The target is a BFN domain-containing protein from unclassified Candidatus Peregrinibacteria.

Target sequence: MAKKFIKISILALAEEQKVRDPAIILIDKKANRILPISIGETEAKAIAEVMQKIKFDRPTPHRLMDNIIKKFGGKIEKVIINKIETNTFYSIIFVKVRGSEKPIQIDARPSDAITLALQAKATVFVDSKIMDALAQDNPFQIGAKIKFTKKEINYMAALLKIAREKEEGTDI

Starting minibinder: MIRIIFPAESPEDRELLEIAAEYARALEEEIPGVRSFRLIAPDGEYFNVELPEGYEEVAEELERAVREAFRSR

Predicted starting complex, target first:
């Protein structure tokens, strides 16, 4: 049967406070359904740095990987998350190389493939069978019950700090 | 499921998220089924608190405490 791939975006990098189990949250925006993929803390940090556009004096490993690809005349075309085995997700990076009609396919951890795709602004896809089996309704609806200006947020942080200090050091 | 979302659009707003995390930690210790998440999205950072059905008053009190911090300014 024909393979079908769902275009996804990154909704967020999420870490549950109690469990400390980071995940990259992928979203099919058309269906408003998410696919969480568990990743390690080091991998999560790398993704966060790219999402936040943090600059470094020396190339990061993912910047170096992209530099190497470019030096060999390649460009990341797309990434496909194509397989899951024993709760482990697999992905393929597709690299278009000058003078070649077929893209080179590179096996990669989803965390590394997504990091490289973010840097290169390449599209990420997920096999529809994975989305059908594992995607969830998006519980992360953006529509905060409370929205504060920057000034209000800073002021609130100061007040709560004072309240904590009073509770710890109150002598009456 | 009741969801409370605290947005932070800039690095300075991250102090709000730390405060929300401290309150959520306390709720997680006392109320089974409370979960909280730090989210880093392309458009900013967020802190999500999920509370079970039936805890609407607690959710309102959390939101009210956050709002009261701004009224004196």
């Amino acid at each position: 049967m024909a393979k079908k791939f769902i275009k996804i975006s990154i909704l967020a990098l999420a870490e549950e406070q109690k469990v400390r189990d980071p995940a990259i949250i992928l979203i099919d925006k058309k269906a408003n359904r998410i696919l969480p993929i568990s990743i390690g803390e080091t991998e999560a940090k790398a993704i966060a740095e790219v999402m936040q556009k943090i600059k470094f004096d020396r190339p990061t490993p993912h910047r170096l990987m992209d530099n190497i690809i470019k030096k060999f005349g390649g460009k990341i075309e797309k990434v496909i998350i194509n397989k899951i085995e024993t709760n482990t997700f697999y992905s393929i990076i597709f690299v278009k190389v000058r003078g070649s009609e077929k893209p080179i396919q590179i096996d990669a951890r989803p965390s590394d493939a997504i990091t490289l795709a973010l840097q290169a602004k390449a599209t990420v896809f997920v096999d529809s069978k994975i989305m059908d089996a594992l995607a969830q309704d998006n519980p992360f609806q953006i529509g905060a019950k409370i929205k504060f200006t920057k000034k209000e947020i800073n002021y609130m942080a100061a007040l709560l700090k004072i309240a904590r200090e009073k509770e710890e050091g109150t002598d009456i | 499921m009741i969801r409370i979302i605290f947005p932070a659009e800039s690095p300075e707003d991250r102090e709000l998220l730390e405060i929300a995390a401290e309150y959520a930690r306390a709720l997680e210790e006392e109320i089974p089924g409370v979960r909280s998440f730090r989210l880093i999205a392309p458009d900013g950072e967020y802190f999500n608190v999920e509370l079970p059905e039936g805890y609407e008053e607690v959710a309102e009190e959390l939101e009210r405490a956050v709002r009261e911090a701004f009224r004196s300014r």

All structures and outcomes here come from computer prediction, so real binding may differ.

The first candidate carries I5S, I19T and F37Y. Binder strand residues I5 and F37 rest on target Q141 and E16 respectively, while helical I19 grazes target M156 and L160. Which way does affinity move?

Prediction: Downward. S5 hydrogen-bonds to the target's Q141 backbone and Y37 reaches target F140, but the binder shifts and loses two hydrogen bonds to target Q17, which may outweigh those gains.

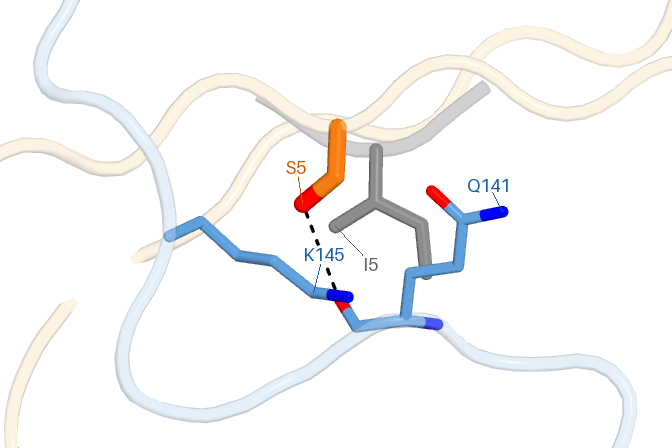
I5S near target Q141 and K145, with the old binder laid onto the new pose; old side chains are gray, new ones orange and target residues blue. Only one of the repeated predictions is pictured each time, with dashes for its possible hydrogen bonds; the text goes by what most predictions agree on, which may be fewer bonds.

Helical binder residues Y23 and F70 lean on target L160 and I153 respectively, and E28 skims target Q17 and K18. Are Y23L, E28L and F70Y together positive, negative or null for affinity?

Prediction: Negative, most likely. The candidate cannot be placed reliably on the target, so there are no trustworthy contacts to explain why.

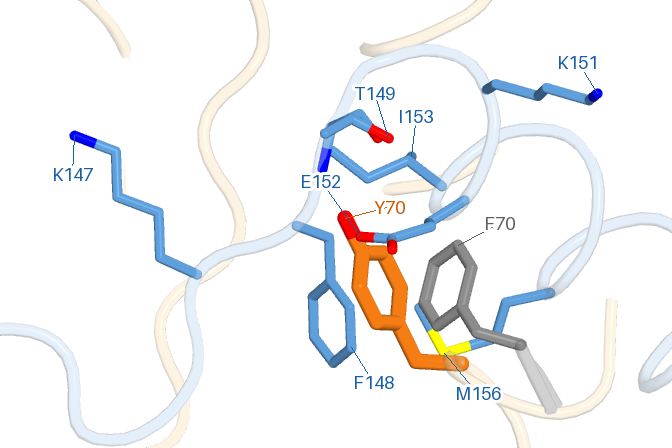
F70Y laid onto the earlier pose, beside target K147, F148, T149 and I153.

Suppose the running best acquires P42L, N48H and F70W. The binder's loop residue P42 brushes target I10, L11 and M51, strand residue N48 brushes target F140, and F70 meets target I153. Where would binding go?

Prediction: Upward, and this becomes the running best. In a shifted pose, L42 settles against target M51 and H48 against target F140, while W70 has no stable contact. Better coverage of these hydrophobic side chains may help, though no single substitution can take the credit.

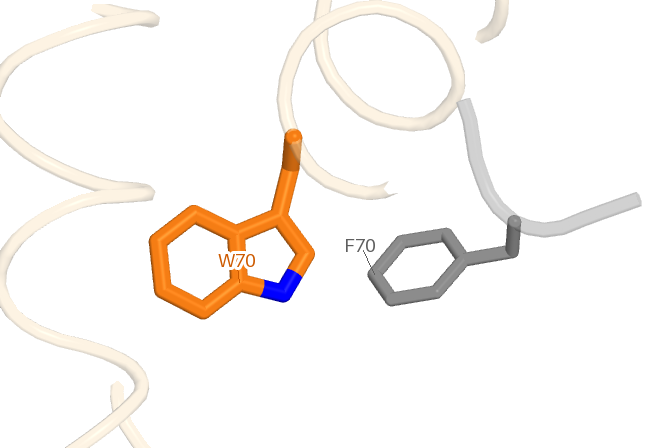
F70W with the old binder laid onto the new pose and no target residue close enough to draw.

Binder F37, in the second strand, lies against target E15 and E16. Which way does F37H move affinity?

Prediction: Downward. Histidine keeps both neighbors, but the pose changes and binder E30 loses a salt bridge to target K166. A smaller, more polar ring may support this strand less well.

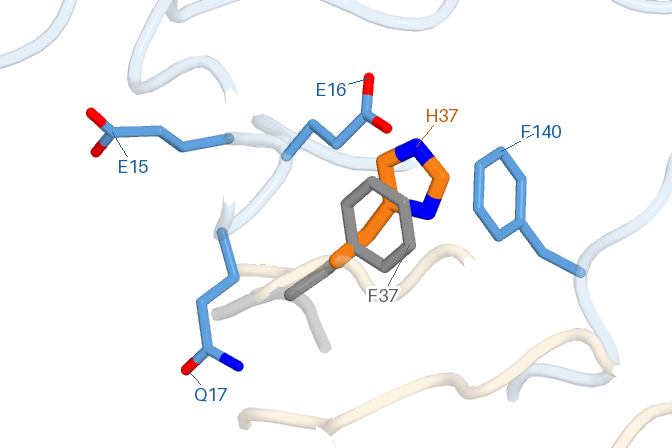
F37H among target E15, E16, Q17 and F140.

In the binder's first helix, R25 hydrogen-bonds to target Q17, while L27 has no lasting partner. How would you rate R25S with L27F?

Prediction: Negative for affinity, most likely. F27 reaches target A163, but S25 lets go of Q17, and binder I5 loses target I142. Either substitution could be responsible.

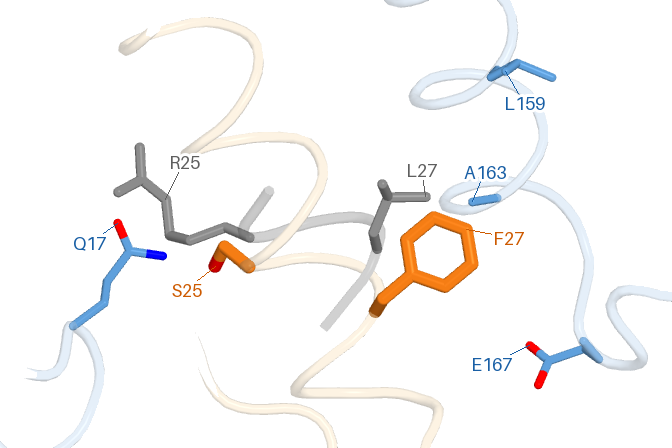
L27F and R25S with target Q17, L159, A163 and E167.

Binder R67, in the second helix, lies across target I146 and F148. If the running best acquires R67Y, how does binding respond?

Prediction: It rises sharply, and the substitution is kept. Y67 contacts target K147, F148 and I153 and hydrogen-bonds to the K147 backbone. The pose adjusts, bringing binder P7 against target K145 and binder F37 against target F140. Tyrosine probably suits this spot because it pairs a ring for hydrophobic neighbors with a hydroxyl for exposed backbone.

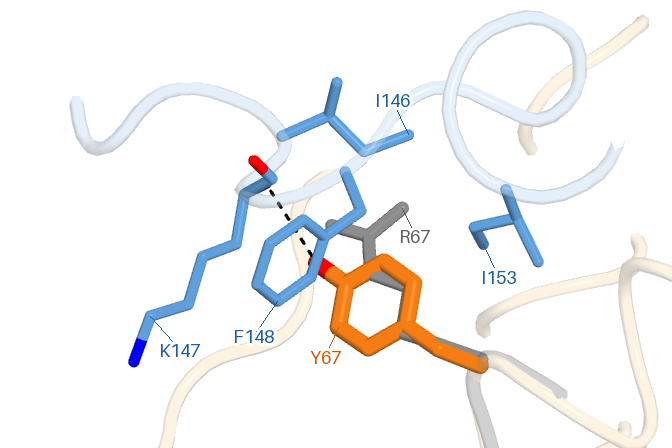
R67Y beside target I146, K147, F148 and I153, with the old binder laid onto the new pose.

Binder H48 rests on target F140, and W70 now spans target I146, T149, K150 and I153. What do H48L and W70F do to affinity?

Prediction: They lower it. L48 still meets F140, but F70 holds no steady contact, and binder I5 and P7 lose partners as the pose moves. Tryptophan's larger surface may be what is missed, although the two substitutions are not separated.

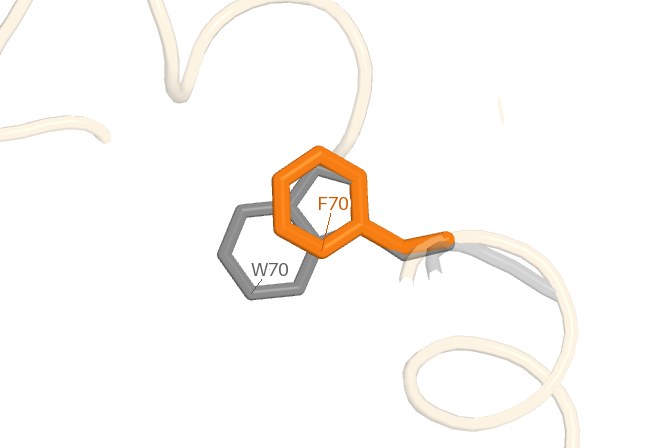
W70F with the old binder laid onto the new pose and no target residue near enough to show.

Binder A24, in the first helix, only grazes target Q17. Is A24E positive, negative or null for affinity?

Prediction: Strongly negative, with no dependable placement of the binder. One possibility is that a long, charged side chain cannot fit where alanine does.

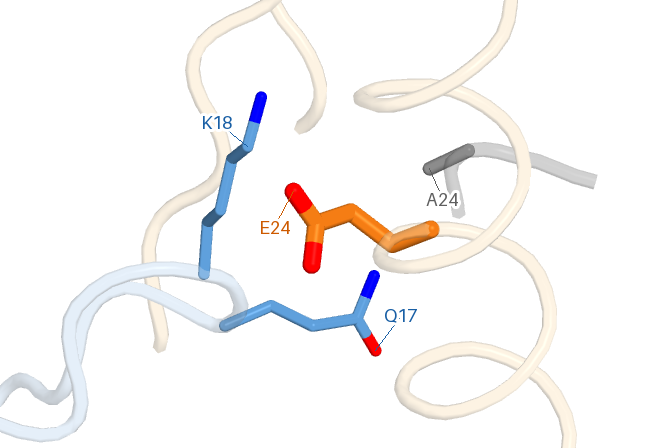
A24E laid onto the earlier pose, near target Q17 and K18.

Binder R35, in the second strand, forms a salt bridge with target E16. Where would binding go with R35E?

Prediction: Steeply downward, and no convincing complex emerges. Reversing the charge presumably turns attraction to E16 into repulsion.

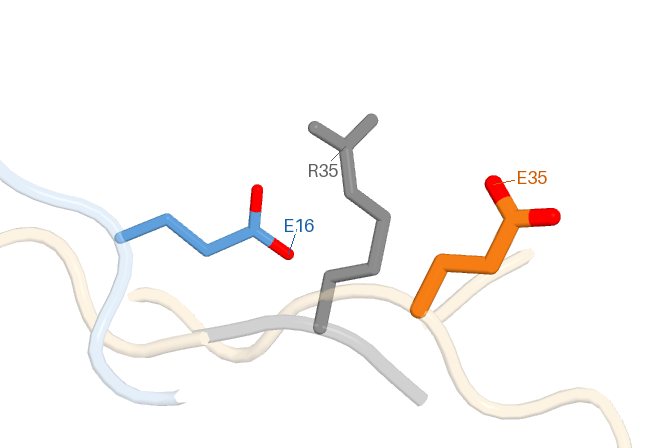
R35E laid onto the earlier pose, beside target E16.

The next candidate combines I5N, L39M and D43L. Binder I5 touches target Q141, strand residue L39 nestles among target A14, F140 and I142, and loop residue D43 skims target I142 and G143. Which way does affinity move?

Prediction: Far downward. The new residues keep their neighbors, and M39 adds target A12, so their own contacts do not explain the drop. Elsewhere, binder A21 and R25 lose hydrogen bonds to target Q17.

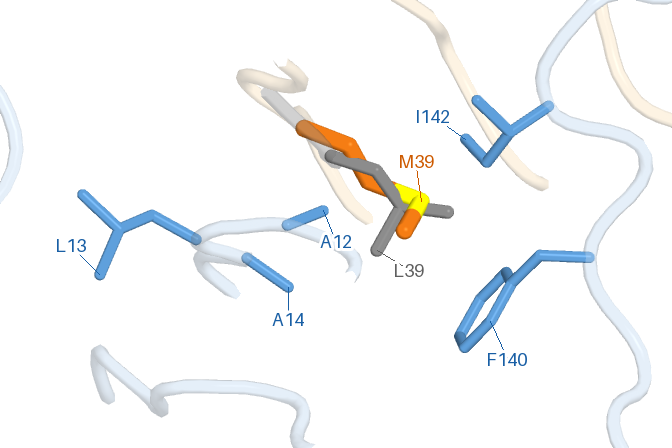
L39M among target A12, L13, A14, F140 and I142.

Next to L39 and its hydrophobic patch, binder I40 pairs backbones with target L13 and leans on L13 and Q52. How would you rate L39E with I40A?

Prediction: Very negative for affinity, and the binder's position becomes uncertain. A charge in a nonpolar patch and a shortened neighbor could each undermine this strand.

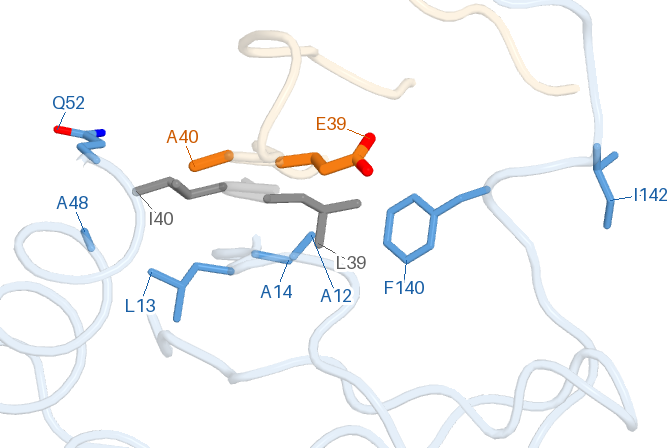
L39E and I40A with target A12, L13, A14, A48, Q52, F140 and I142.

Imagine the running best with R35A, E63D and R73K. Binder R35 and helical E63 form salt bridges with target E16 and K147 respectively, and terminal R73 brushes target K150. Where would binding go?

Prediction: Sharply downward, without a reliable pose. Alanine cannot make the E16 bridge and aspartate may fall short of K147, but their shares of the loss are unknown.

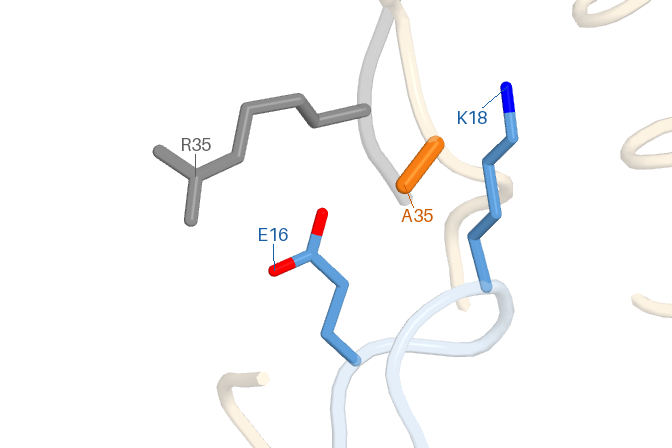
R35A laid onto the earlier pose, near target E16 and K18.

Binder L39 fills the space by target A14, F140 and I142. What does L39V alone do to affinity?

Prediction: It lowers it greatly. V39 only skims target A12, L13 and A14, and the shifted binder loses contacts with target Q141, A144 and K145. Valine is hydrophobic too, but seems too short to reach F140 and I142.

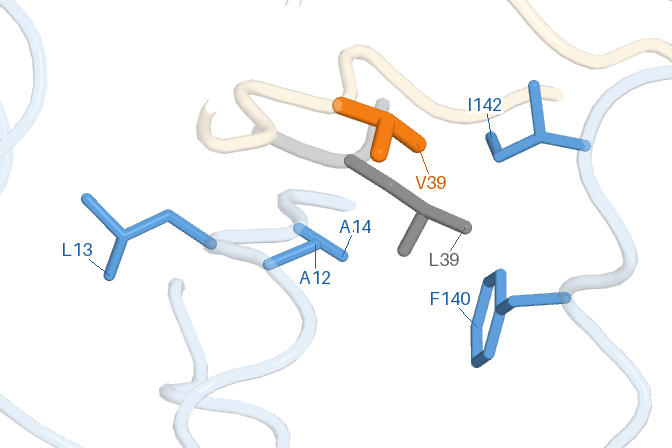
L39V among target A12, L13, A14, F140 and I142.

Binder R35 pairs with target E16, while Y46, in the third strand, covers target I142 and hydrogen-bonds to the G143 backbone. Are R35H and Y46V positive, negative or null for affinity?

Prediction: Strongly negative. The pose moves, and neither new residue keeps a firm contact. Histidine is short and usually neutral, and valine lacks tyrosine's reach and hydroxyl, so both may contribute.

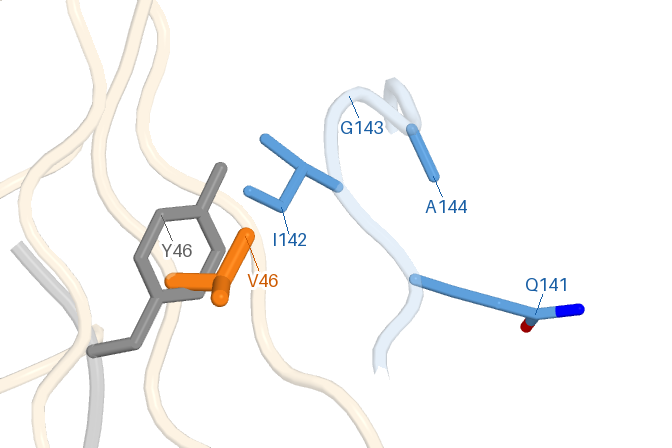
Y46V beside target Q141, I142, G143 and A144.

Suppose the running best acquires I5L, A41G and Y46R. Binder I5 meets target Q141, strand residues A41 and Y46 meet target I142, and Y46 also bonds to target G143. How would binding respond?

Prediction: It would fall steeply. L5 and G41 make only glancing contacts, R46 makes no lasting one, and binder P7 slips off target A144, K145 and I146. The binder appears to lose its grip along this target loop.

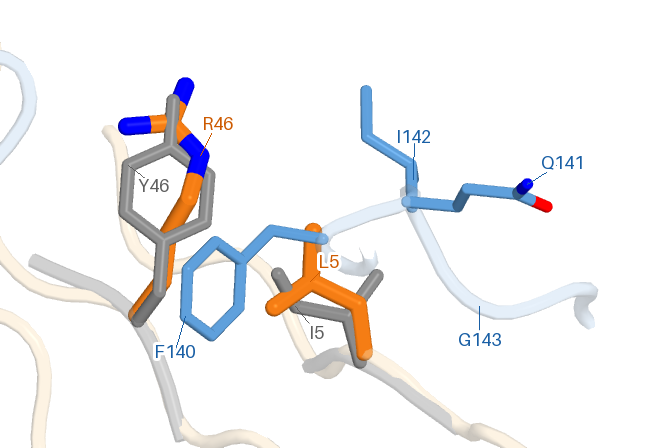
I5L and Y46R near target F140, Q141, I142 and G143, with the old binder laid onto the new pose.

Binder I5 and H48 sit against target Q141 and F140 respectively. Which way do I5L and H48E move affinity?

Prediction: Downward. L5 retains Q141, but E48 merely brushes target P139, F140 and Q141, and binder F37 also loses F140. A carboxylate is probably a poorer partner than a ring for this phenylalanine, though L5 may play a part.

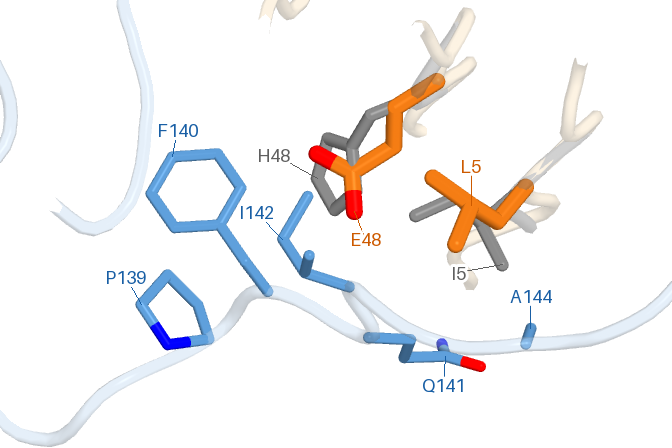
I5L and H48E with target P139, F140, Q141, I142 and A144.

Binder R3, in the first strand, rests on target P139, which E50 in the third strand hardly reaches. How would you rate R3K with E50P?

Prediction: Very negative for affinity. K3 and binder H48 gain hydrogen bonds to the target backbone, P50 has no stable contact, and binder Y67 loses its packing with target K147. These contacts hardly explain so large a drop, but proline, lacking a backbone NH, may disturb the binder's sheet.

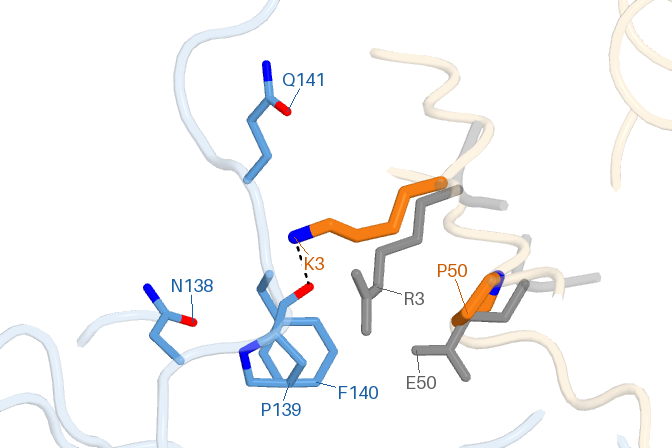
R3K and E50P near target N138, P139, F140 and Q141.

Binder R25 hydrogen-bonds to target Q17, and E50 lies just at the edge of target P139. With R25G and E50F, where would binding go?

Prediction: Upward, and both are kept. G25 gives up its hydrogen bond, but F50 lies against target P139 and F140, and binder R3 hydrogen-bonds to target Q141 and the P139 backbone. The added aromatic contact is a plausible cause, although it is not tested alone.

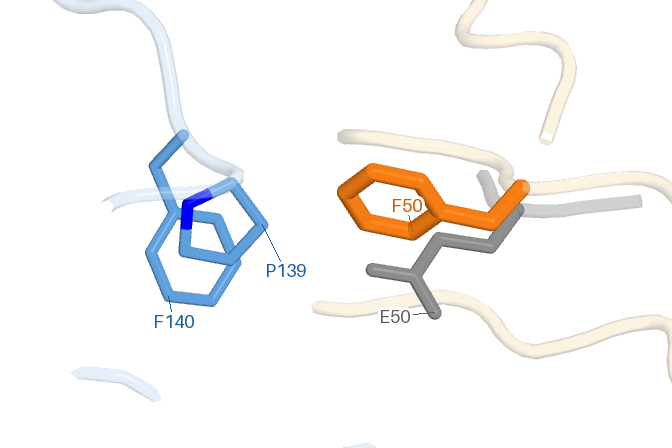
E50F beside target P139 and F140.

That candidate is the best overall. It carries R25G, P42L, N48H, E50F, R67Y and F70W, has a confidently modelled interface, and is predicted to bind far better than the start.

Final minibinder: MIRIIFPAESPEDRELLEIAAEYAGALEEEIPGVRSFRLIALDGEYFHVFLPEGYEEVAEELERAVYEAWRSR

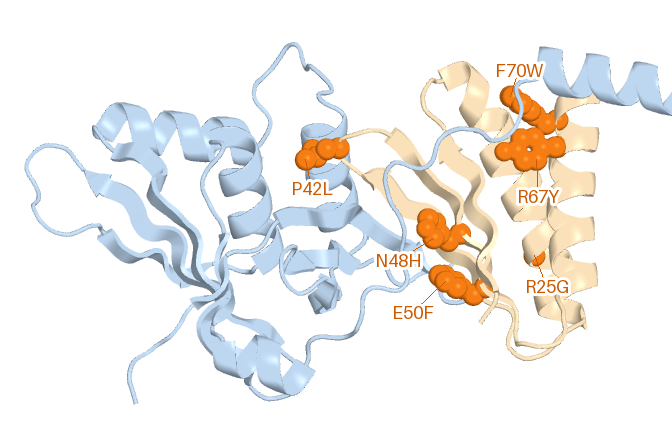
The final complex, with the target pale blue, the binder pale orange and side chains that differ from the start as orange spheres.

The predictions favor a binder that lays a strand alongside the target's own, with binder S36, R38 and I40 pairing backbones with target Q17, E15 and L13. On that strand they favor arginine at 35 to meet target E16, phenylalanine at 37, and leucine at 39 to reach target F140.

Along the target's loop and the following helix, from P139 to I153, they favor large rings. Binder H48 and F50 gather around target F140, Y46 covers target I142, and Y67 and W70 cover target I146 and I153. Both tyrosines also hydrogen-bond to the target backbone, and Y67 has the clearest support because it is tested alone. Binder L42 against target M51 and E63 opposite target K147 complete the interface, on less direct evidence.

The predictions disfavor losing the positive charge at binder position 35, shortening or charging 39, putting glutamate at 24, and making 37 more polar. Candidates that replace I5 or Y46, or put proline at 50, also fare poorly, though always alongside other substitutions.